The surface this binder covers is mostly helical, a patch of leucine, methionine, alanine and aromatic side chains interspersed with aspartates and histidines. It belongs to a TubC N-terminal docking domain-containing protein from Comamonadaceae, and the sequence here may be just one domain of it.

The target: MTPESILELLWAQGFTVCLVERYRLAVSPASTLQDSQRELLRANKAAIVAALREADSIIADLLKAAMLACDHHGDNPAAREAMCADCLATPPHLRADLLAHFKQTYRGQA

The starting design, a minibinder of 65 residues in three helices: MPKSLKEEFEEKYIKKLDSRPNKSSKAFQSALIVAIQKQIERPGGLTEEEKEEFKEIKEELEKRL

Folding the sequences together gives this model.
Amino acid sequence: MTPESILELLWAQGFTVCLVERYRLAVSPASTLQDSQRELLRANKAAIVAALREADSIIADLLKAAMLACDHHGDNPAAREAMCADCLATPPHLRADLLAHFKQTYRGQA
Amino acid sequence: MPKSLKEEFEEKYIKKLDSRPNKSSKAFQSALIVAIQKQIERPGGLTEEEKEEFKEIKEELEKRL
């Protein structure tokens, strides 16, 4: 399984997986993880950490692309703030697809 | 008991949309709908029940456009 699919699966099952101190995984709620889910996280820890670091690294690109979308619609400052909050609230495993959509739909001049 | 996909999405996203003083733009909502559709189509990611929950979320978002 890819690390993105693992993150999607756990998120779909009600878990939040995030980075702590740039290299540790935190899972919430940890008390409800099954042994199979714990093993999946342990066996794939390095790949999941790398995927979460990549998701963090694309947040700047995501916000830039989202602001270009706001430019196309002539959004006021309050709408731009809402867009930033929405992007930051987006689960990490969806951020790449969101970025790709904004870039494809609102192809602004770089 | 872990929360379902629909419950998680409602708590982390839909309730935030409803509680904010500023509405999410149609551009963001459309982008999120497309991202959700891609998750439904991604092989090995979701069970059939989870895909159905994502379809319900997608329909709710489309209603809001």

Every structure and every change in binding described here comes from computation, and none has been measured. Each candidate is made from the best design so far, called the parent, and its mutations are carried forward only if it improves on that parent.

What does K16R do in the binder's first helix? It is predicted to bind better, and becomes the parent. Lys16 only grazes the target's Ala89, whereas Arg16 forms a salt bridge with target Asp86. Since the charge is unchanged, the benefit probably comes from arginine's reach and its broad guanidinium group, which pairs well with a carboxylate. Binder Lys23 also settles against target His73.

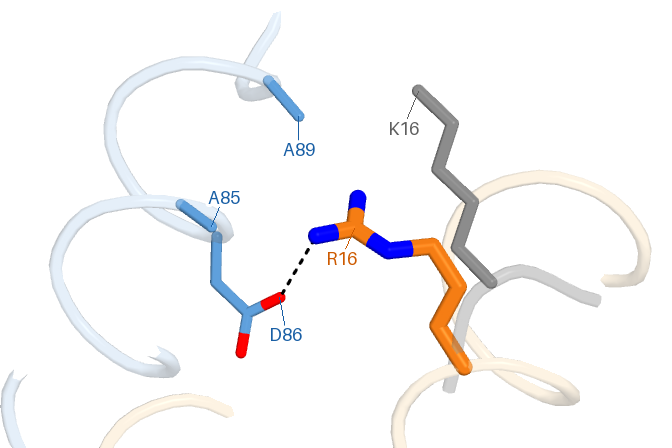
K16R, with the old side chain in gray, the new one in orange, and target Ala85, Asp86 and Ala89 in blue. The close-ups each come from a single predicted structure, whose polar contacts are dashed; the text counts only contacts that most of the models share.

How does K3L+L5I+Y13D fare, in and just before the first helix? Predicted affinity decreases. Ile5 gives up the leucine's contacts with target Trp11 and Ala12, Asp13 loses the tyrosine's packing and hydrogen bond at target Ala89, and the binder shifts. Position 3 has little contact either way. Lost packing is a plausible cause, but this candidate cannot apportion the blame.

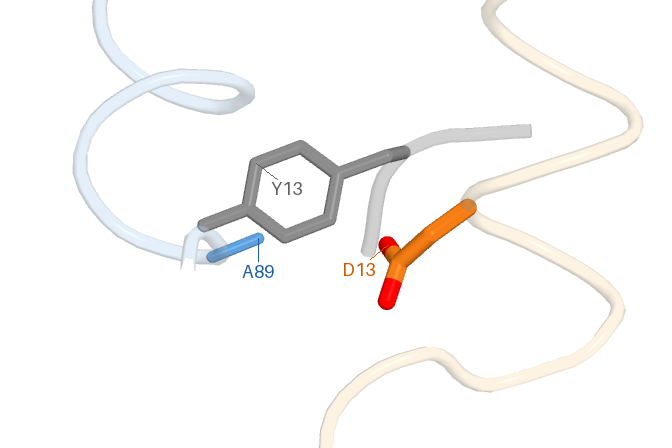
Y13D beside target Ala89, with the old binder overlaid on the new pose.

Suppose the first two helices change together, with K12E+Y13F+A31K? The candidate is predicted to bind far worse, and cannot be placed reliably on the target. In the parent, Ala31 nestles against target Leu98, His101 and Phe102, where a long, charged lysine probably has no room. Phe13 also lacks the tyrosine's hydrogen-bonding hydroxyl, and Glu12 reverses a charge, so either may contribute.

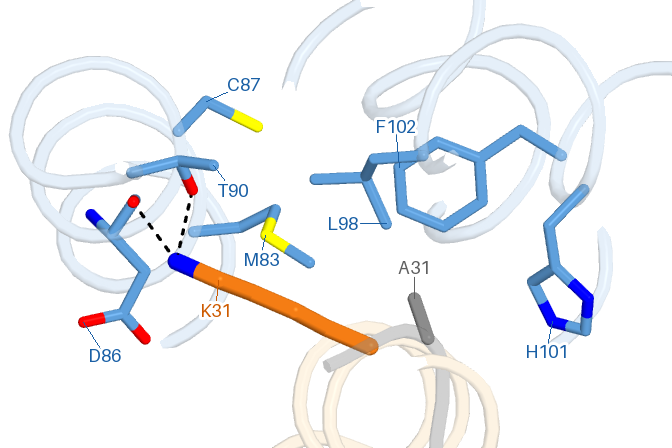
A31K among target residues including Leu98, His101 and Phe102.

Does Q29L, in the second helix, make a difference? Predicted affinity is about the same, so the parent stays. Neither glutamine nor leucine makes lasting contact with the target, and a more hydrophobic side chain presumably earns nothing without a surface to bury.

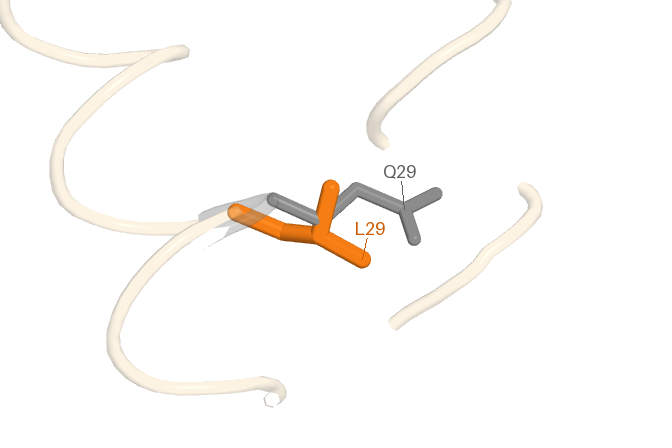
Q29L, with no target residue near enough to be drawn.

What about Y13I+R42N, in the first helix and the loop after the second? The pair is computed to be roughly neutral and is not kept. Ile13 trades the tyrosine's contacts with target Ala89 for packing against target Trp11, while Asn42 loses the arginine's salt bridges to target Glu8 and Asp97. Those bridges may be worth little, or new contacts, such as binder Phe9 against target Pro91, may offset them.

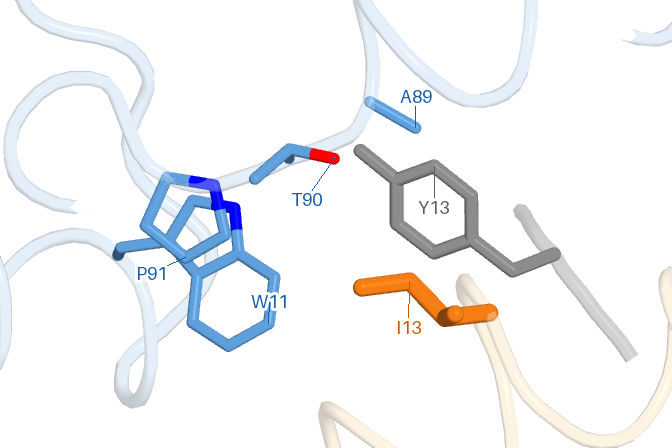
Y13I with target Trp11, Ala89, Thr90 and Pro91.

Where does A27S+L32Y+R42Q lead? Predicted affinity decreases sharply, and no dependable arrangement of the complex emerges. In the parent's second helix, Ala27 lies lightly against target His73, Met83, Phe102 and Tyr106, and Leu32 skims target Leu94 and Leu98. A polar serine or a bulky tyrosine may suit these largely nonpolar surroundings poorly. Both seem likelier causes than Gln42, since the previous candidate tolerates losing the arginine.

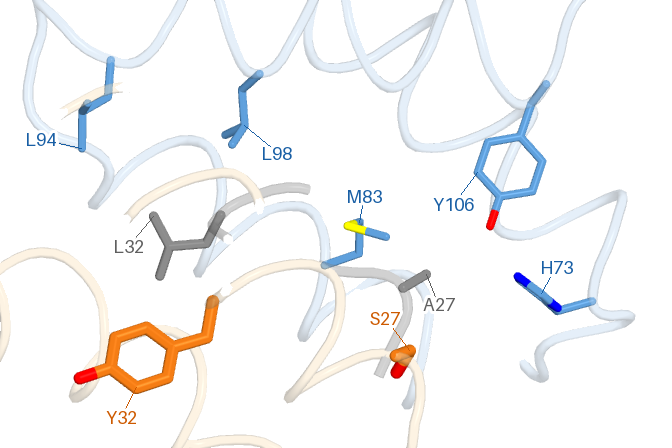
A27S+L32Y overlaid on the parent's pose, with target His73, Met83, Leu94, Leu98 and Tyr106.

What happens when K38M removes a charge from the second helix? The mutation is computed to be unfavorable. Both side chains rest against target Asp97, but only lysine complements its negative charge. That attraction probably matters even without a direct salt bridge.

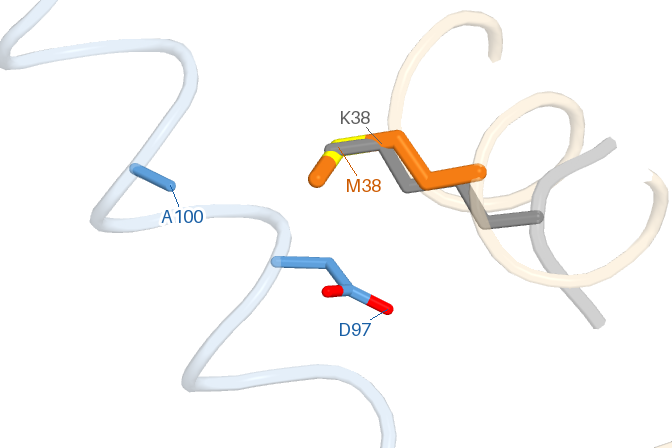
K38M next to target Asp97 and Ala100.

And K23W, at the start of the same helix? This candidate is predicted to bind worse. The parent's Lys23 leans on target His73, but with tryptophan the binder's placement becomes uncertain. A large, rigid ring may fit badly where a flexible, positive side chain lies near target Asp75.

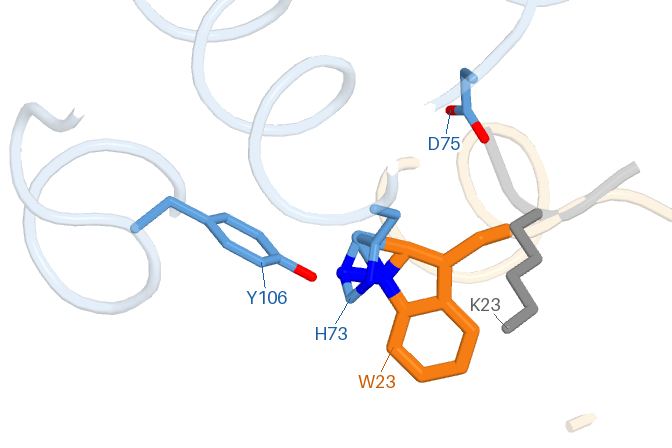
K23W with target His73, Asp75 and Tyr106.

What comes of changing two neighbors in the second helix, A27D+F28L? The pair is computed to be strongly unfavorable, and leaves no trustworthy model of the complex. The parent's Phe28 spreads over target Met83, Asp86, Cys87 and Leu98, an area leucine would probably fill less well. Asp27 would bring a charge close to target Met83 and Phe102, where shedding its water could be costly. Either or both may be responsible.

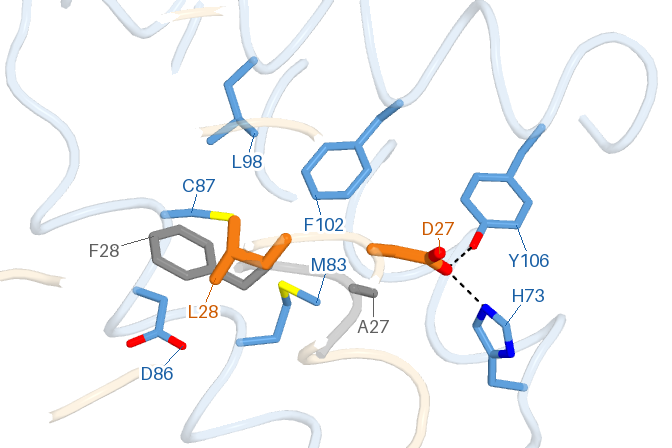
A27D+F28L among target residues including Met83, Cys87, Leu98 and Phe102.

How does the second helix take Q39I, near its far end? Predicted binding is essentially unchanged, and glutamine stays. Isoleucine loses the hydrogen bond to target Glu8 but still lies against that residue and target Leu94. Either the bond adds little, or nonpolar packing makes up for it.

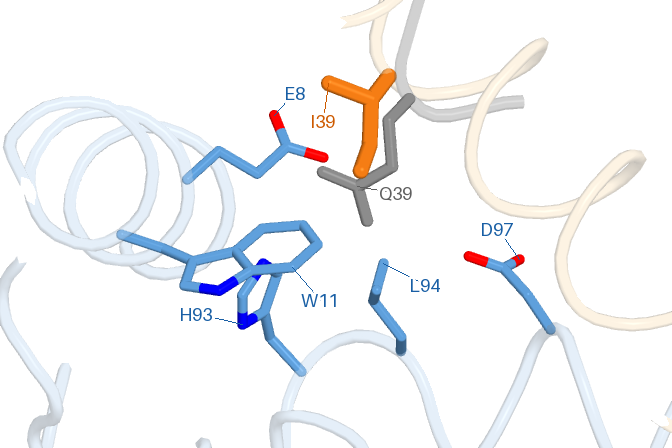
Q39I with target residues including Glu8, Leu94 and Asp97.

What does L5I do on its own? It leaves predicted affinity about level and is not adopted. Ile5 keeps contact with target Ala12 and lets go of target Trp11. The decline with K3L+L5I+Y13D therefore seems to need one of the other mutations, plausibly the aspartate.

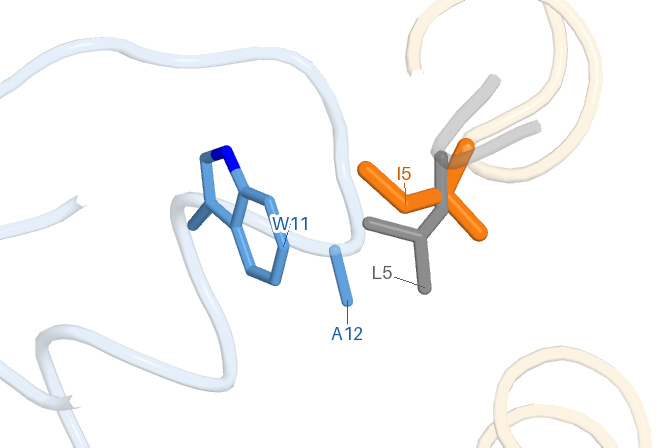
L5I beside target Trp11 and Ala12.

What if two asparagines enter the second helix, as F28N+Q39N? Predicted affinity decreases, and the binder has no well-defined position. A small, polar Asn28 can hardly replace a ring lying against target Met83, Cys87 and Leu98, while the shorter Asn39 may fall short of target Glu8 and Leu94. Both candidates lacking Phe28 do poorly, which suggests the ring matters, although neither changes it alone.

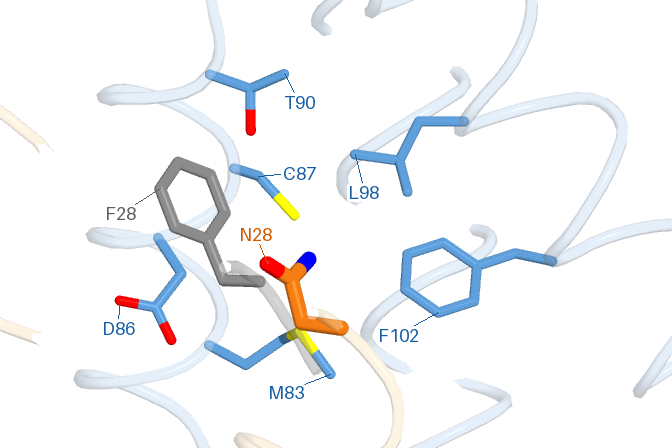
F28N facing target residues including Met83, Asp86, Cys87 and Leu98.

How does E8Q+A27V+A31G, spanning the first two helices, compare? It is predicted to bind better and takes over as parent. Binder Gln8 donates a hydrogen bond to the backbone of target Trp11, a residue the glutamate only brushes. Val27 turns alanine's glancing contacts into packing against target Phe102, Thr105 and Tyr106. Gly31 gives up alanine's packing, but it and Val27 both make backbone hydrogen bonds with target His101, which binder Ser30 now bonds to as well. More bulk at 27 and less at 31 may seat the helix more closely, though the three mutations are not separated.

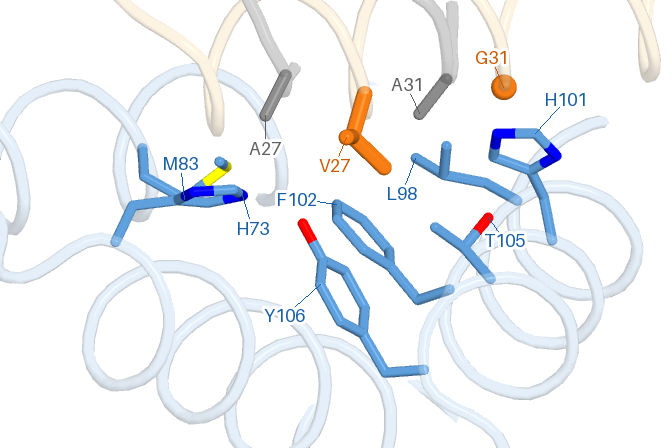
A27V+A31G with target residues including His101, Phe102, Thr105 and Tyr106.

Does Y13H+E50D, in the first and third helices, move the prediction? Computed binding stays about where it is, and the parent is retained. His13 lies against target Asp86 and Ala89, apparently compensating for the tyrosine's hydrogen bond and its contacts with target Trp11 and Pro91. Either acid at position 50 merely skirts the target.

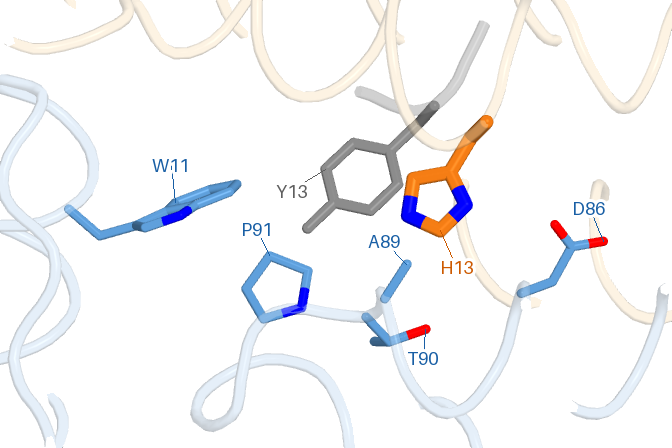
Y13H with target residues including Trp11, Asp86, Ala89 and Pro91.

What follows from K12D+Y13I+P21S, in the first helix and the loop after it? Predicted affinity increases, and all three are carried forward. Ile13 keeps only the packing against target Ala89. Position 12 moves from the fringe of target Thr16 to that of Asp86 and Ala89, while position 21 stays out of contact. Binder Leu5 and Phe9 leave target Trp11, and Phe9 takes up target Pro91 and Leu94. This repacking may explain the gain, but no single mutation can claim it.

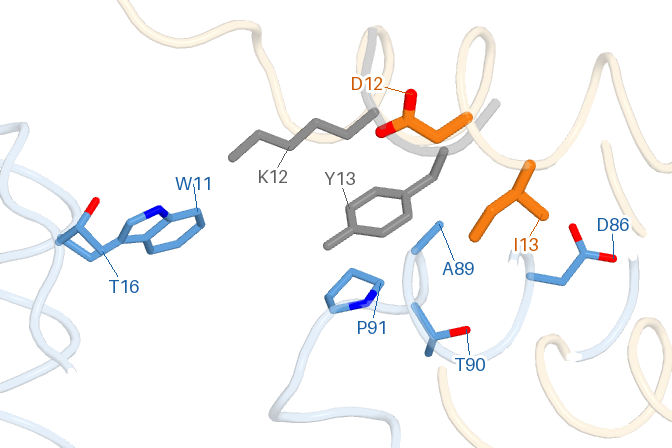
K12D+Y13I with target residues including Trp11, Thr16, Asp86 and Ala89.

And R20F+F54Y, in that same loop and the third helix? The pair is computed to be favorable, giving a new parent. Phe20 forfeits the arginine's salt bridge with target Asp86 but covers target Ala78, Ala79 and Ala82, whose methyl groups offer a ring a shallow nonpolar bed. Tyr54 keeps the packing against target His93 and Leu94 and adds a hydrogen bond to His93. Binder Arg16 also gains contact with target Ala82 and Ala85. Either mutation could be supplying the benefit.

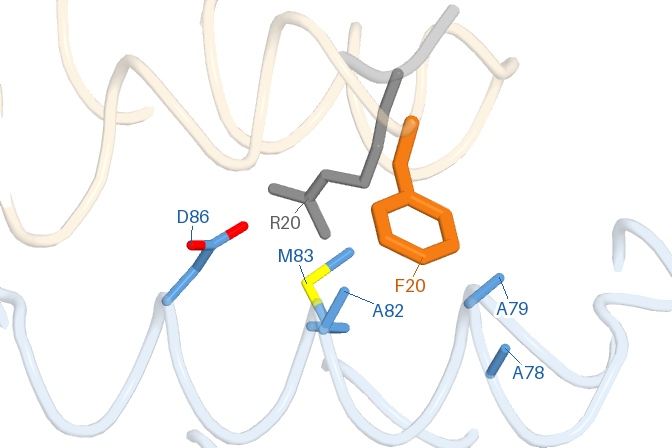
R20F with target Ala78, Ala79, Ala82, Met83 and Asp86.

What is the effect of E10Q+R64H, in the first and third helices? The candidate is predicted to bind worse. Neither position holds a contact with the target before or after, so local contacts do not explain this. The binder does shift, with its Phe9 leaving target Pro91 for Glu8 and its Ile13 leaving target Ala89 for His93.

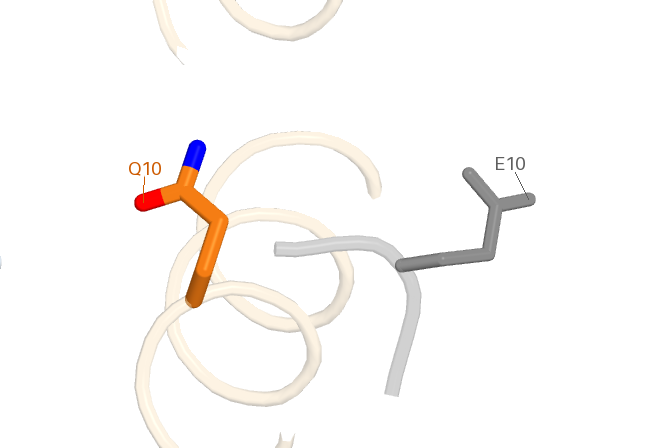
E10Q, with the old binder overlaid on the new pose and no target residue near enough to be drawn.

What about M1S, at the binder's amino terminus? Predicted affinity increases, and the serine is kept. Neither it nor the methionine engages the target. A hydrogen bond appears between binder Asn22 and target Asp75, but the contacts offer no clear link to the mutation.

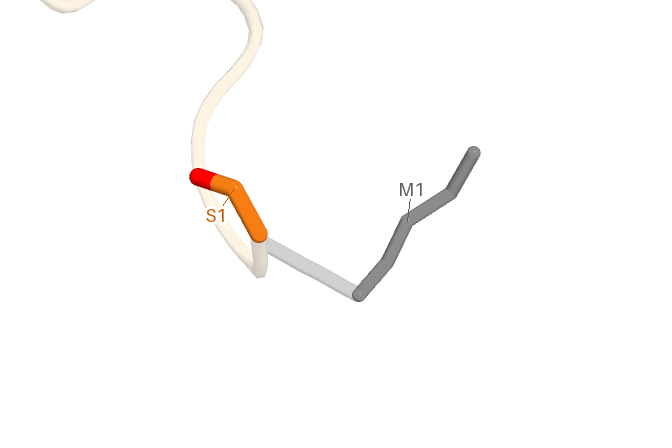
M1S, with the old binder superposed on the new pose and no target residue within drawing range.

How does L17I+F20E+Y54R turn out? It is computed to be unfavorable and is set aside. Glu20 abandons the ring's packing on the target's alanines and puts a negative charge near target Asp86, which probably repels it. Arg54 exchanges contact with target Leu94 for a salt bridge with target Glu8, apparently not enough to compensate. Position 17, in the first helix, remains marginal to the interface.

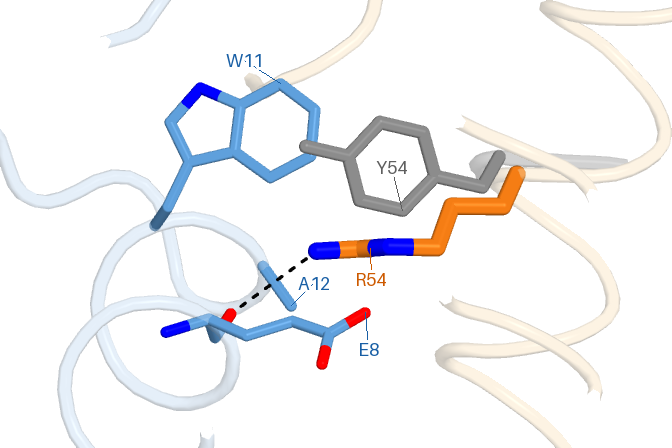
Y54R with target Glu8, Trp11 and Ala12, the old binder overlaid on the new pose.

The best design overall carries M1S+E8Q+K12D+Y13I+K16R+R20F+P21S+A27V+A31G+F54Y. It is predicted to bind far better than the starting design, and its interface is modelled with confidence.

Its sequence: SPKSLKEQFEEDIIKRLDSFSNKSSKVFQSGLIVAIQKQIERPGGLTEEEKEEYKEIKEELEKRL

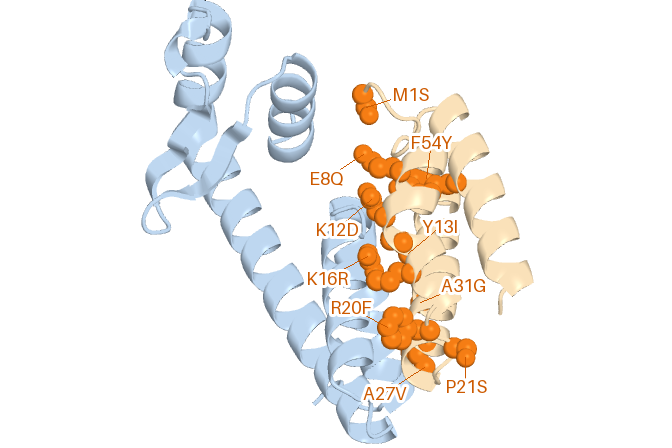
The whole final complex, with the target in pale blue, the binder in pale orange and the side chains that differ from the start as orange spheres.

The predictions favor a binder whose second helix fits closely against the target's nonpolar patch. That means an aromatic Phe28 over target Met83, Cys87, Leu98 and Phe102, a compact hydrophobic Val27 against target Phe102, Thr105 and Tyr106, and a very small residue at 31, with Ser30 beside it bonding to target His101. Further nonpolar contact comes from binder Phe20 on the target's alanines, Phe9 on target Pro91, Ile13 on target Ala89 and Tyr54 on target Leu94. Most of these preferences are inferred from mutations made in groups.

Single mutations support positive side chains around that core: arginine at 16 for target Asp86, lysine at 38 for target Asp97, and lysine at 23 beside target His73. Binder positions 5, 29 and 39 tolerate the aliphatic replacements tried. What the predictions appear to disfavor is a charged or polar residue at 27, a long side chain at 31, a bulky ring at 23, loss of the ring at 28, and an acid at 13 or 20, near the target's own Asp86.